Nanobody edits against a Bdellovibrionales phosphoribosyltransferase domain

The target, a phosphoribosyltransferase domain-containing protein from a Bdellovibrionales bacterium, has this sequence: MTSQIPPHLSLYATRKEIHERVQKAAVKINAWAGEVLAQTNEQVLGLCILRGGVFFFSDLLRQMSVSVEPAFCRTWSYSSRTNQQVNKSVRVNVEDVVAEGRAILLVDDICDSGSTLRKLSNVLLDLGATDVRSVVLVHREVAVPNYQPTWTIFQHAGPQWFVGYGMEDRNRYANLPDLYTMAGQTEGSP

The starting nanobody (VHH) is: QVQLQQSGGGLVQAGGSLRLSCAASGRTDSILQIGWFRQAPGKEREFVGGIYWNVDYTTYADSVRGRFTISRDDAKATVYLQMNSLKPEDTAVYYCATKKVLLDPTGRSEFDIWGQGTQVTVSS

Computed backbone of the complex, before any changes:
Amino acid sequence: MTSQIPPHLSLYATRKEIHERVQKAAVKINAWAGEVLAQTNEQVLGLCILRGGVFFFSDLLRQMSVSVEPAFCRTWSYSSRTNQQVNKSVRVNVEDVVAEGRAILLVDDICDSGSTLRKLSNVLLDLGATDVRSVVLVHREVAVPNYQPTWTIFQHAGPQWFVGYGMEDRNRYANLPDLYTMAGQTEGSP
Amino acid sequence: QVQLQQSGGGLVQAGGSLRLSCAASGRTDSILQIGWFRQAPGKEREFVGGIYWNVDYTTYADSVRGRFTISRDDAKATVYLQMNSLKPEDTAVYYCATKKVLLDPTGRSEFDIWGQGTQVTVSS
Repeated sequence: MTSQIPPHLSLYATRKEIHERVQKAAVKINAWAGEVLAQTNEQVLGLCILRGGVFFFSDLLRQMSVSVEPAFCRTWSYSSRTNQQVNKSVRVNVEDVVAEGRAILLVDDICDSGSTLRKLSNVLLDLGATDVRSVVLVHREVAVPNYQPTWTIFQHAGPQWFVGYGMEDRNRYANLPDLYTMAGQTEGSP
Repeated sequence: QVQLQQSGGGLVQAGGSLRLSCAASGRTDSILQIGWFRQAPGKEREFVGGIYWNVDYTTYADSVRGRFTISRDDAKATVYLQMNSLKPEDTAVYYCATKKVLLDPTGRSEFDIWGQGTQVTVSS
């Protein structure tokens, strides 16, 4: 498989390192999920943000000793125009999510400003969730953060694009078992 | 800041239909929810239903469930209240209003920006 890695991809983390870090996070999350179950007699609802979070979500839940109910939502970007102003937004589909009375774990691949996770947290709490926490595979440091994930697998400084382990570039590379960054533009066209 | 412009309303016979519009402008990225409220003479204002901004999820008061439908046109930043099978009891001034996204979501967001109101009158 090593001969299939494009040369512009730089190894960021191996599947072994990812596994070990996910295991450690699972211990912490399992403690919280156990408290929720003991106090409320309801499982935590694990809400996977599609698509990039799917591989991480699957591995995380499989490391849990307390049952977590899986659920899924999609996000995508769109533009709208109001008073000749163009607004870029993120659309979220949560129609399958029953939030009332539930503690919810948001699971996402990457968090930059956190605007998406903040919006989802506001919505779910307004719909009657009792608690909303989040775990992200990569938390990118930004100058003006809008939201802090509860748990983070990798803390990252820098603008690099990630691929592998479910993360994509133009619908490619999600299948790679290791996590890579895209090499920067070090040489433009000659 | 968000601004809301309402349109629609009027007089209709019982059993008829009307559609109200609520067009949002300004800082629409800050909107959490657009809700519809109504207030009949001598009564307290009541929630009719709402839709979360950029989220496919609507809620309805029991008194209107199955008769009223809330929809959104994202390109126009406009929310609609389609009112079918209208009854004289639906006669009221209808308002749209917004809740904002909070930096700390564990706080309690409240409806703080209100449209101007639209009269709906259902004759028997």

Residues are numbered sequentially along each chain, not by an antibody scheme. The site spans a target helix from Arg118 to Leu127 and the strands and loops around Tyr78, Arg91 and Val92. All three of the nanobody's binding loops (CDRs) reach it, as does some framework. Every structure and outcome here is a computer's prediction about the interface, and none comes from the bench.

1. What does P105W do in CDR3? Predicted affinity falls relative to the starting design, which remains the current lead. The binder's Pro105 rests against target Ser121, Asn122 and Leu125, whereas tryptophan keeps only Leu125. Binder Val101 also loses touch with target Arg118. The compact proline probably fits the helix better and helps hold the loop in shape.

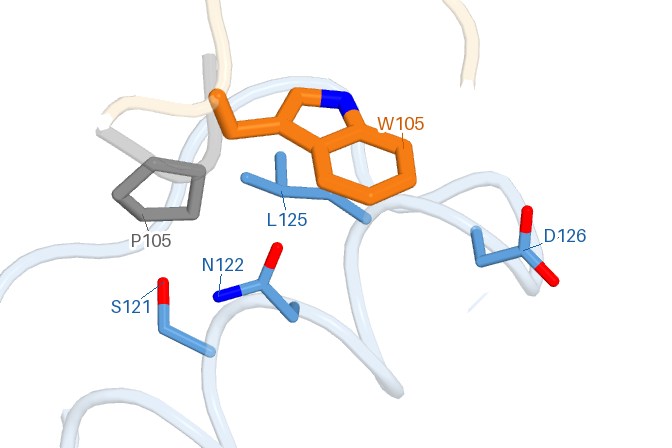
P105W beside target Ser121, Asn122, Leu125 and Asp126, with the old side chain gray, the new one orange and target residues blue. Each close-up shows one of several predicted models, with close polar atoms joined by dashes; the text follows the consensus of the predictions, so the two can differ.

2. How does Y52E fare in CDR2? This candidate scores far below the current lead. The binder's Tyr52 lies against target Val123, Asp126 and Leu127 and hydrogen-bonds to Asp126. The glutamate version cannot be placed reliably, so its contacts are unknown. Losing the ring and bringing a negative charge near Asp126 could both contribute.

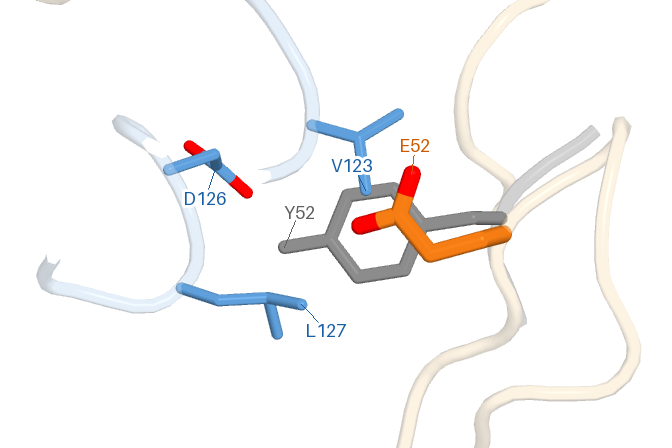
Y52E laid onto the earlier design's pose, with target Val123, Asp126 and Leu127.

3. What about Y52S at the same position? Predicted affinity falls steeply, and no dependable binding arrangement emerges. Serine has a hydroxyl, as tyrosine does, but is probably too short to reach target Asp126 or cover Val123 and Leu127.

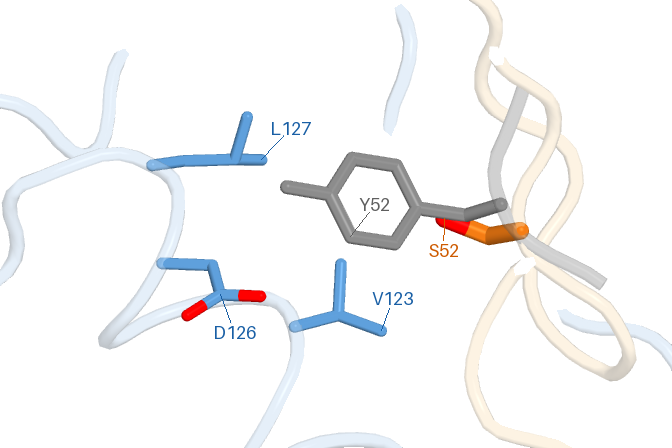
Y52S with target Val123, Asp126 and Leu127.

4. And Y52N? It is predicted to be very harmful, again leaving the nanobody's placement uncertain. Asparagine is neutral and can donate a hydrogen bond, but it lacks the broad face that tyrosine presents to target Val123 and Leu127. The starting design is still the current lead.

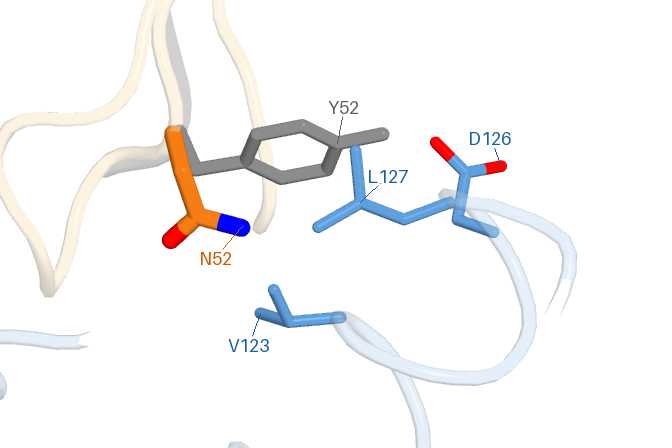
Y52N laid onto the earlier design's pose, with target Val123, Asp126 and Leu127.

5. What follows from G26M in CDR1? Predicted affinity rises, and this candidate becomes the current lead. The binder's Gly26 only grazes target Thr82 and Asn83, and methionine makes no lasting contact. Elsewhere, binder Val55 meets target Val94, while binder Arg108 gains a salt bridge with Glu100 and a hydrogen bond to the Asp126 backbone. Binder Asp56 loses its salt bridge with target Arg91, and Pro105 leaves Ser121. The benefit may be indirect, through loop shape, but the contacts do not establish a cause.

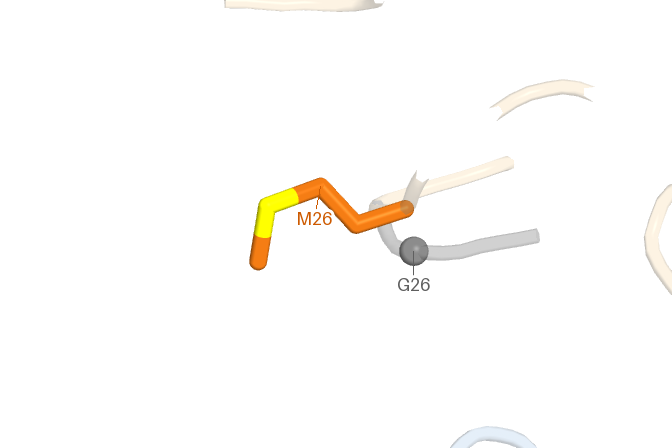
G26M, with no target residue close enough to be drawn.

6. How does N54F play out in CDR2? It scores above the current lead and is carried forward with G26M. The binder's Asn54 touches target Lys119 and shares a backbone hydrogen bond with Val92. Phenylalanine keeps both and also nestles against target Val90, Val92, Thr116 and Leu120. A large nonpolar side chain plausibly fills this mostly hydrophobic space between strand and helix better than a small amide does. Other contacts shift too: binder Trp53 gains a backbone hydrogen bond to target Arg91, while Asp56 loses its own to Val92 and Arg108 loses the Glu100 salt bridge.

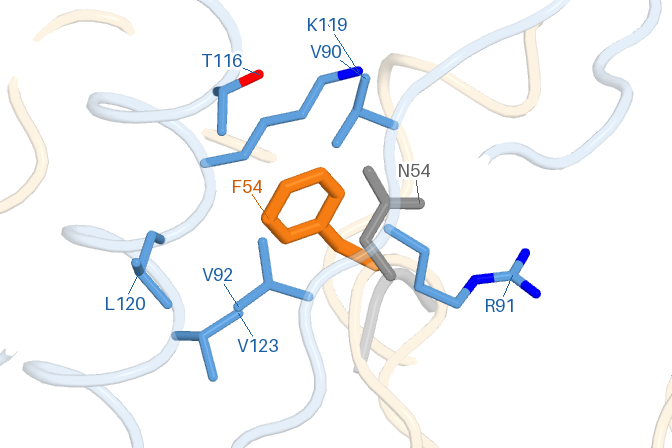
N54F among target Val90, Arg91, Val92, Thr116, Lys119, Leu120 and Val123.

7. What is the effect of Y57L, further along CDR2? Predicted affinity holds about level, so the edit is not kept. Leucine leans on target Leu127 just as the binder's Tyr57 does, and framework Asp74 picks up target Tyr78. The contact with Leu127 apparently needs neither a ring nor a hydroxyl.

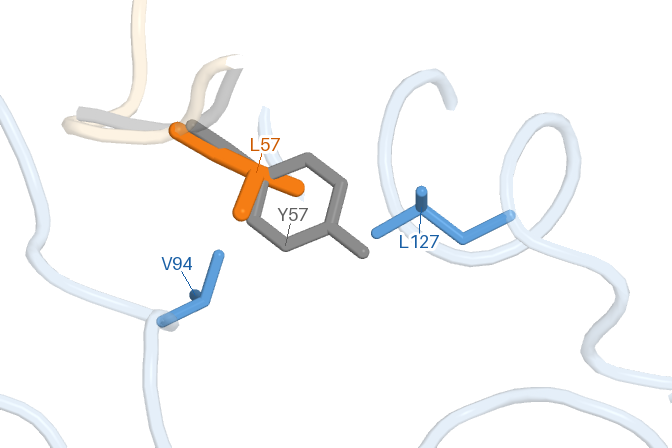
Y57L with target Val94 and Leu127.

8. How does F54M compare? It is predicted to be harmless but no improvement, and the binder keeps Phe54. Methionine preserves the backbone bond to target Val92 and the packing with Val92, Thr116, Lys119 and Leu120, while trading Val90 for Val123. Several polar contacts change elsewhere, with no net benefit. This suggests that the pocket favors nonpolar bulk, aromatic or not.

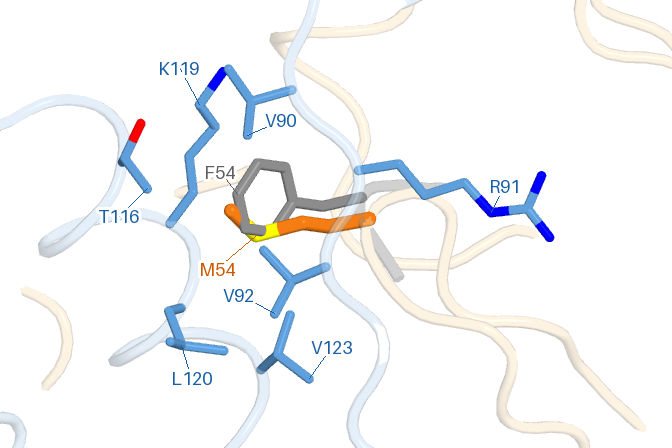
F54M among target Val90, Arg91, Val92, Thr116, Lys119, Leu120 and Val123.

9. What comes of I34T in CDR1? Predicted affinity rises, so the edit joins G26M and N54F in the current lead. Neither isoleucine nor threonine at this binder position touches the target consistently. Binder Arg108 regains its salt bridge with target Glu100, Asp74 meets Tyr78, and Pro105 moves from Ser121 to Leu125, while Phe54 loses Val90. The smaller side chain may let the loops settle differently, though these contacts do not clearly explain the gain.

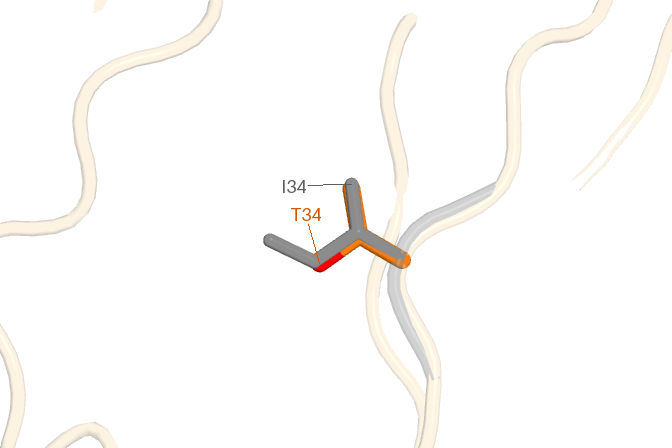
I34T, with no target residue close enough to be drawn.

10. Where does Y52H leave the design? It scores below the current lead and is set aside. Histidine keeps the hydrogen bond to target Asp126 but loses the packing of binder Tyr52 against Val123, Asp126 and Leu127. Binder Ser109 also loses its backbone bond to Asp126. The hydrogen bond alone seems insufficient, although the smaller ring does better than glutamate, serine or asparagine did.

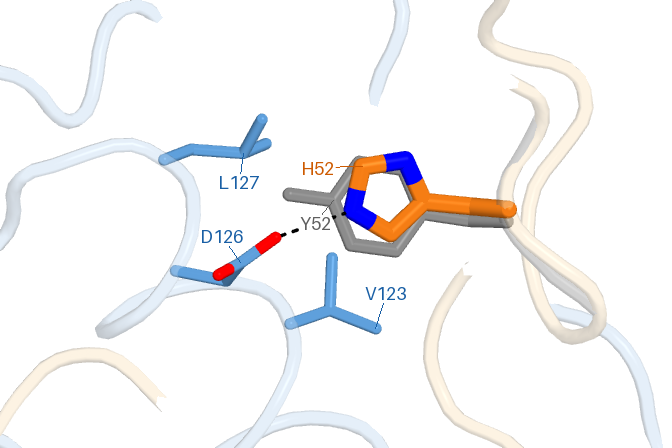
Y52H with target Val123, Asp126 and Leu127.

11. What happens with Y52R? Predicted affinity falls sharply. Arginine forms a salt bridge with target Asp126 and touches Leu127, but gives up tyrosine's packing on Val123 and Asp126. Binder Pro105 loses target Asn122 and Leu125, although CDR3 makes new backbone hydrogen bonds to Ser121 and Asn122. An opposite charge apparently cannot make up for the fit of the flat ring.

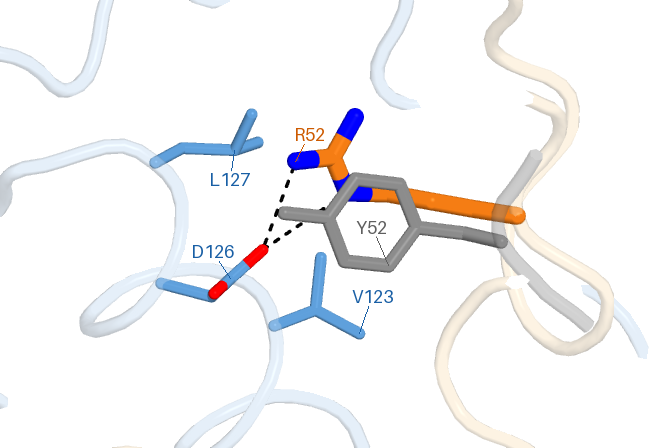
Y52R with target Val123, Asp126 and Leu127.

12. What does Y52E do now that G26M, N54F and I34T are in place? Once more the candidate scores far below the current lead, with no trustworthy pose. Those edits do not appear to compensate for losing binder Tyr52's contacts with target Val123, Asp126 and Leu127.

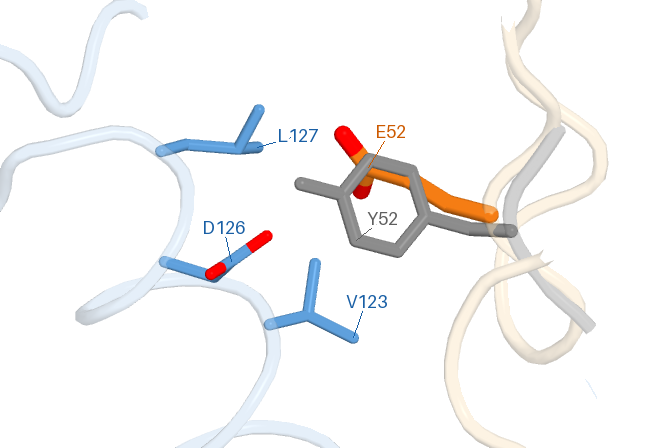
Y52E laid onto the pose of the design it was made from, with target Val123, Asp126 and Leu127.

13. How is L103I received in CDR3? Predicted affinity is essentially unchanged, and the binder keeps Leu103. Both side chains merely brush target Arg118, so a change in branching probably has little to act on.

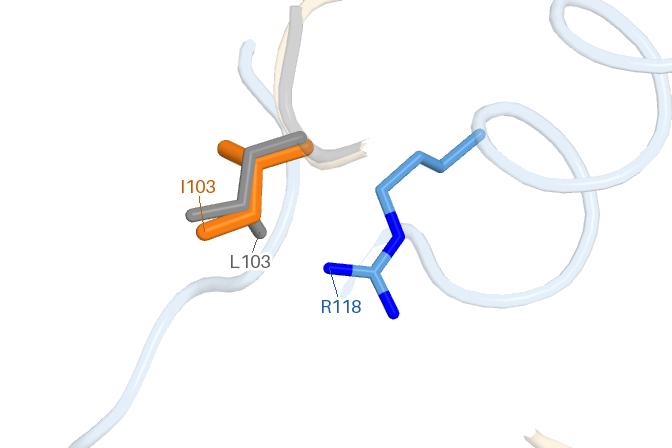
L103I near target Arg118.

14. What does R108I change in CDR3? The edit is predicted to be neutral and is not carried forward. The binder's Arg108 forms a salt bridge with target Glu100, touches Asp126 and hydrogen-bonds to its backbone. Isoleucine does none of this, and binder Ser109 loses its bond to Asp126 too. The contacts do not explain why so little is lost overall, though exposed salt bridges often contribute little because water competes for both charges.

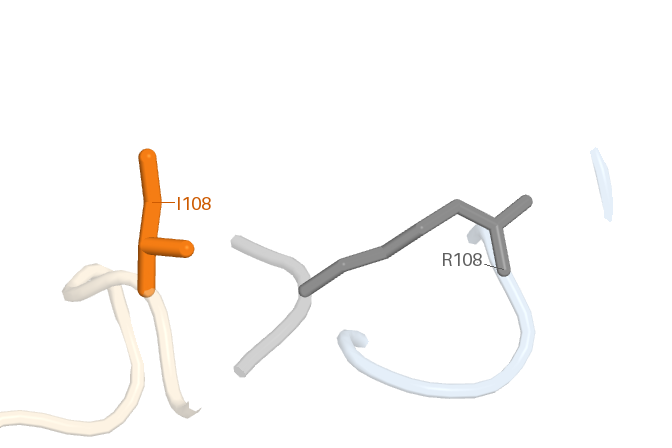
R108I with the old binder laid onto the new pose and no target residue close enough to be drawn.

15. How does Y57H do in CDR2? It scores about level with the current lead, so the binder's Tyr57 stays. Histidine still rests on target Leu127, and binder Phe54 adds contacts with target Val90 and Val123. Together with Y57L, this suggests a position that accepts varied side chains able to reach Leu127.

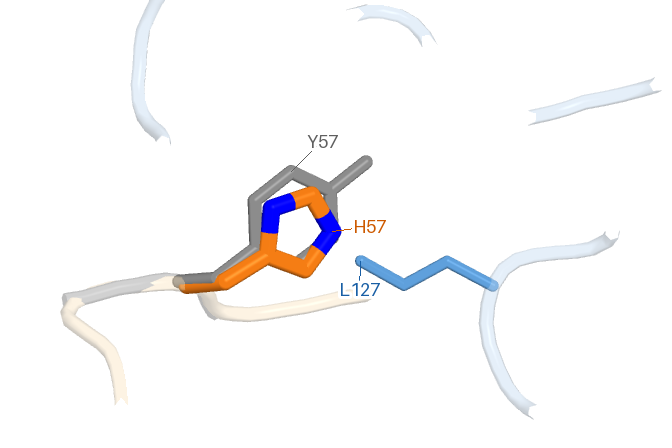
Y57H beside target Leu127.

The best design overall carries G26M, I34T and N54F. It scores far above the starting nanobody, and its interface is predicted with confidence. Its sequence is: QVQLQQSGGGLVQAGGSLRLSCAASMRTDSILQTGWFRQAPGKEREFVGGIYWFVDYTTYADSVRGRFTISRDDAKATVYLQMNSLKPEDTAVYYCATKKVLLDPTGRSEFDIWGQGTQVTVSS

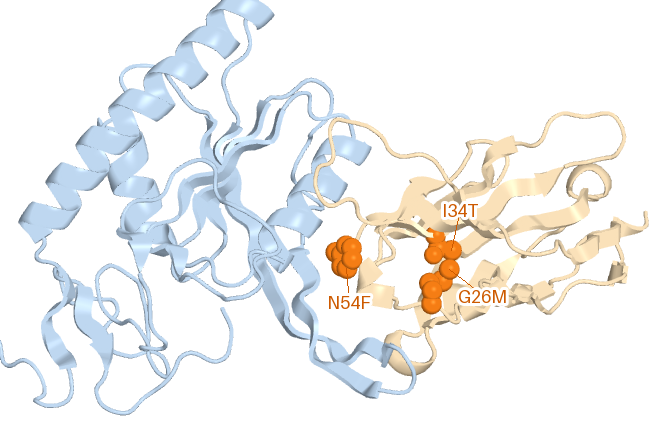
The whole final complex, with the target pale blue, the binder pale orange and the side chains that differ from the start as orange spheres.

What does this target want from a binder? The predictions favor tyrosine at binder position 52, covering target Val123 and Leu127 while hydrogen-bonding to Asp126. At position 54 they favor a large nonpolar residue, phenylalanine or methionine, beside target Lys119, with its backbone bonded to Val92. Proline is preferred over tryptophan at position 105, against the target helix. Binder Leu32, Val55 and Lys99 also contact that helix, but their importance is untested.

Methionine at binder position 26 and threonine at 34 are predicted to help without steady contact with the target, while positions 57, 103 and 108 tolerate the replacements tried. The predictions argue most strongly against a small polar or charged residue in place of Tyr52, even an arginine that pairs with the target's Asp126.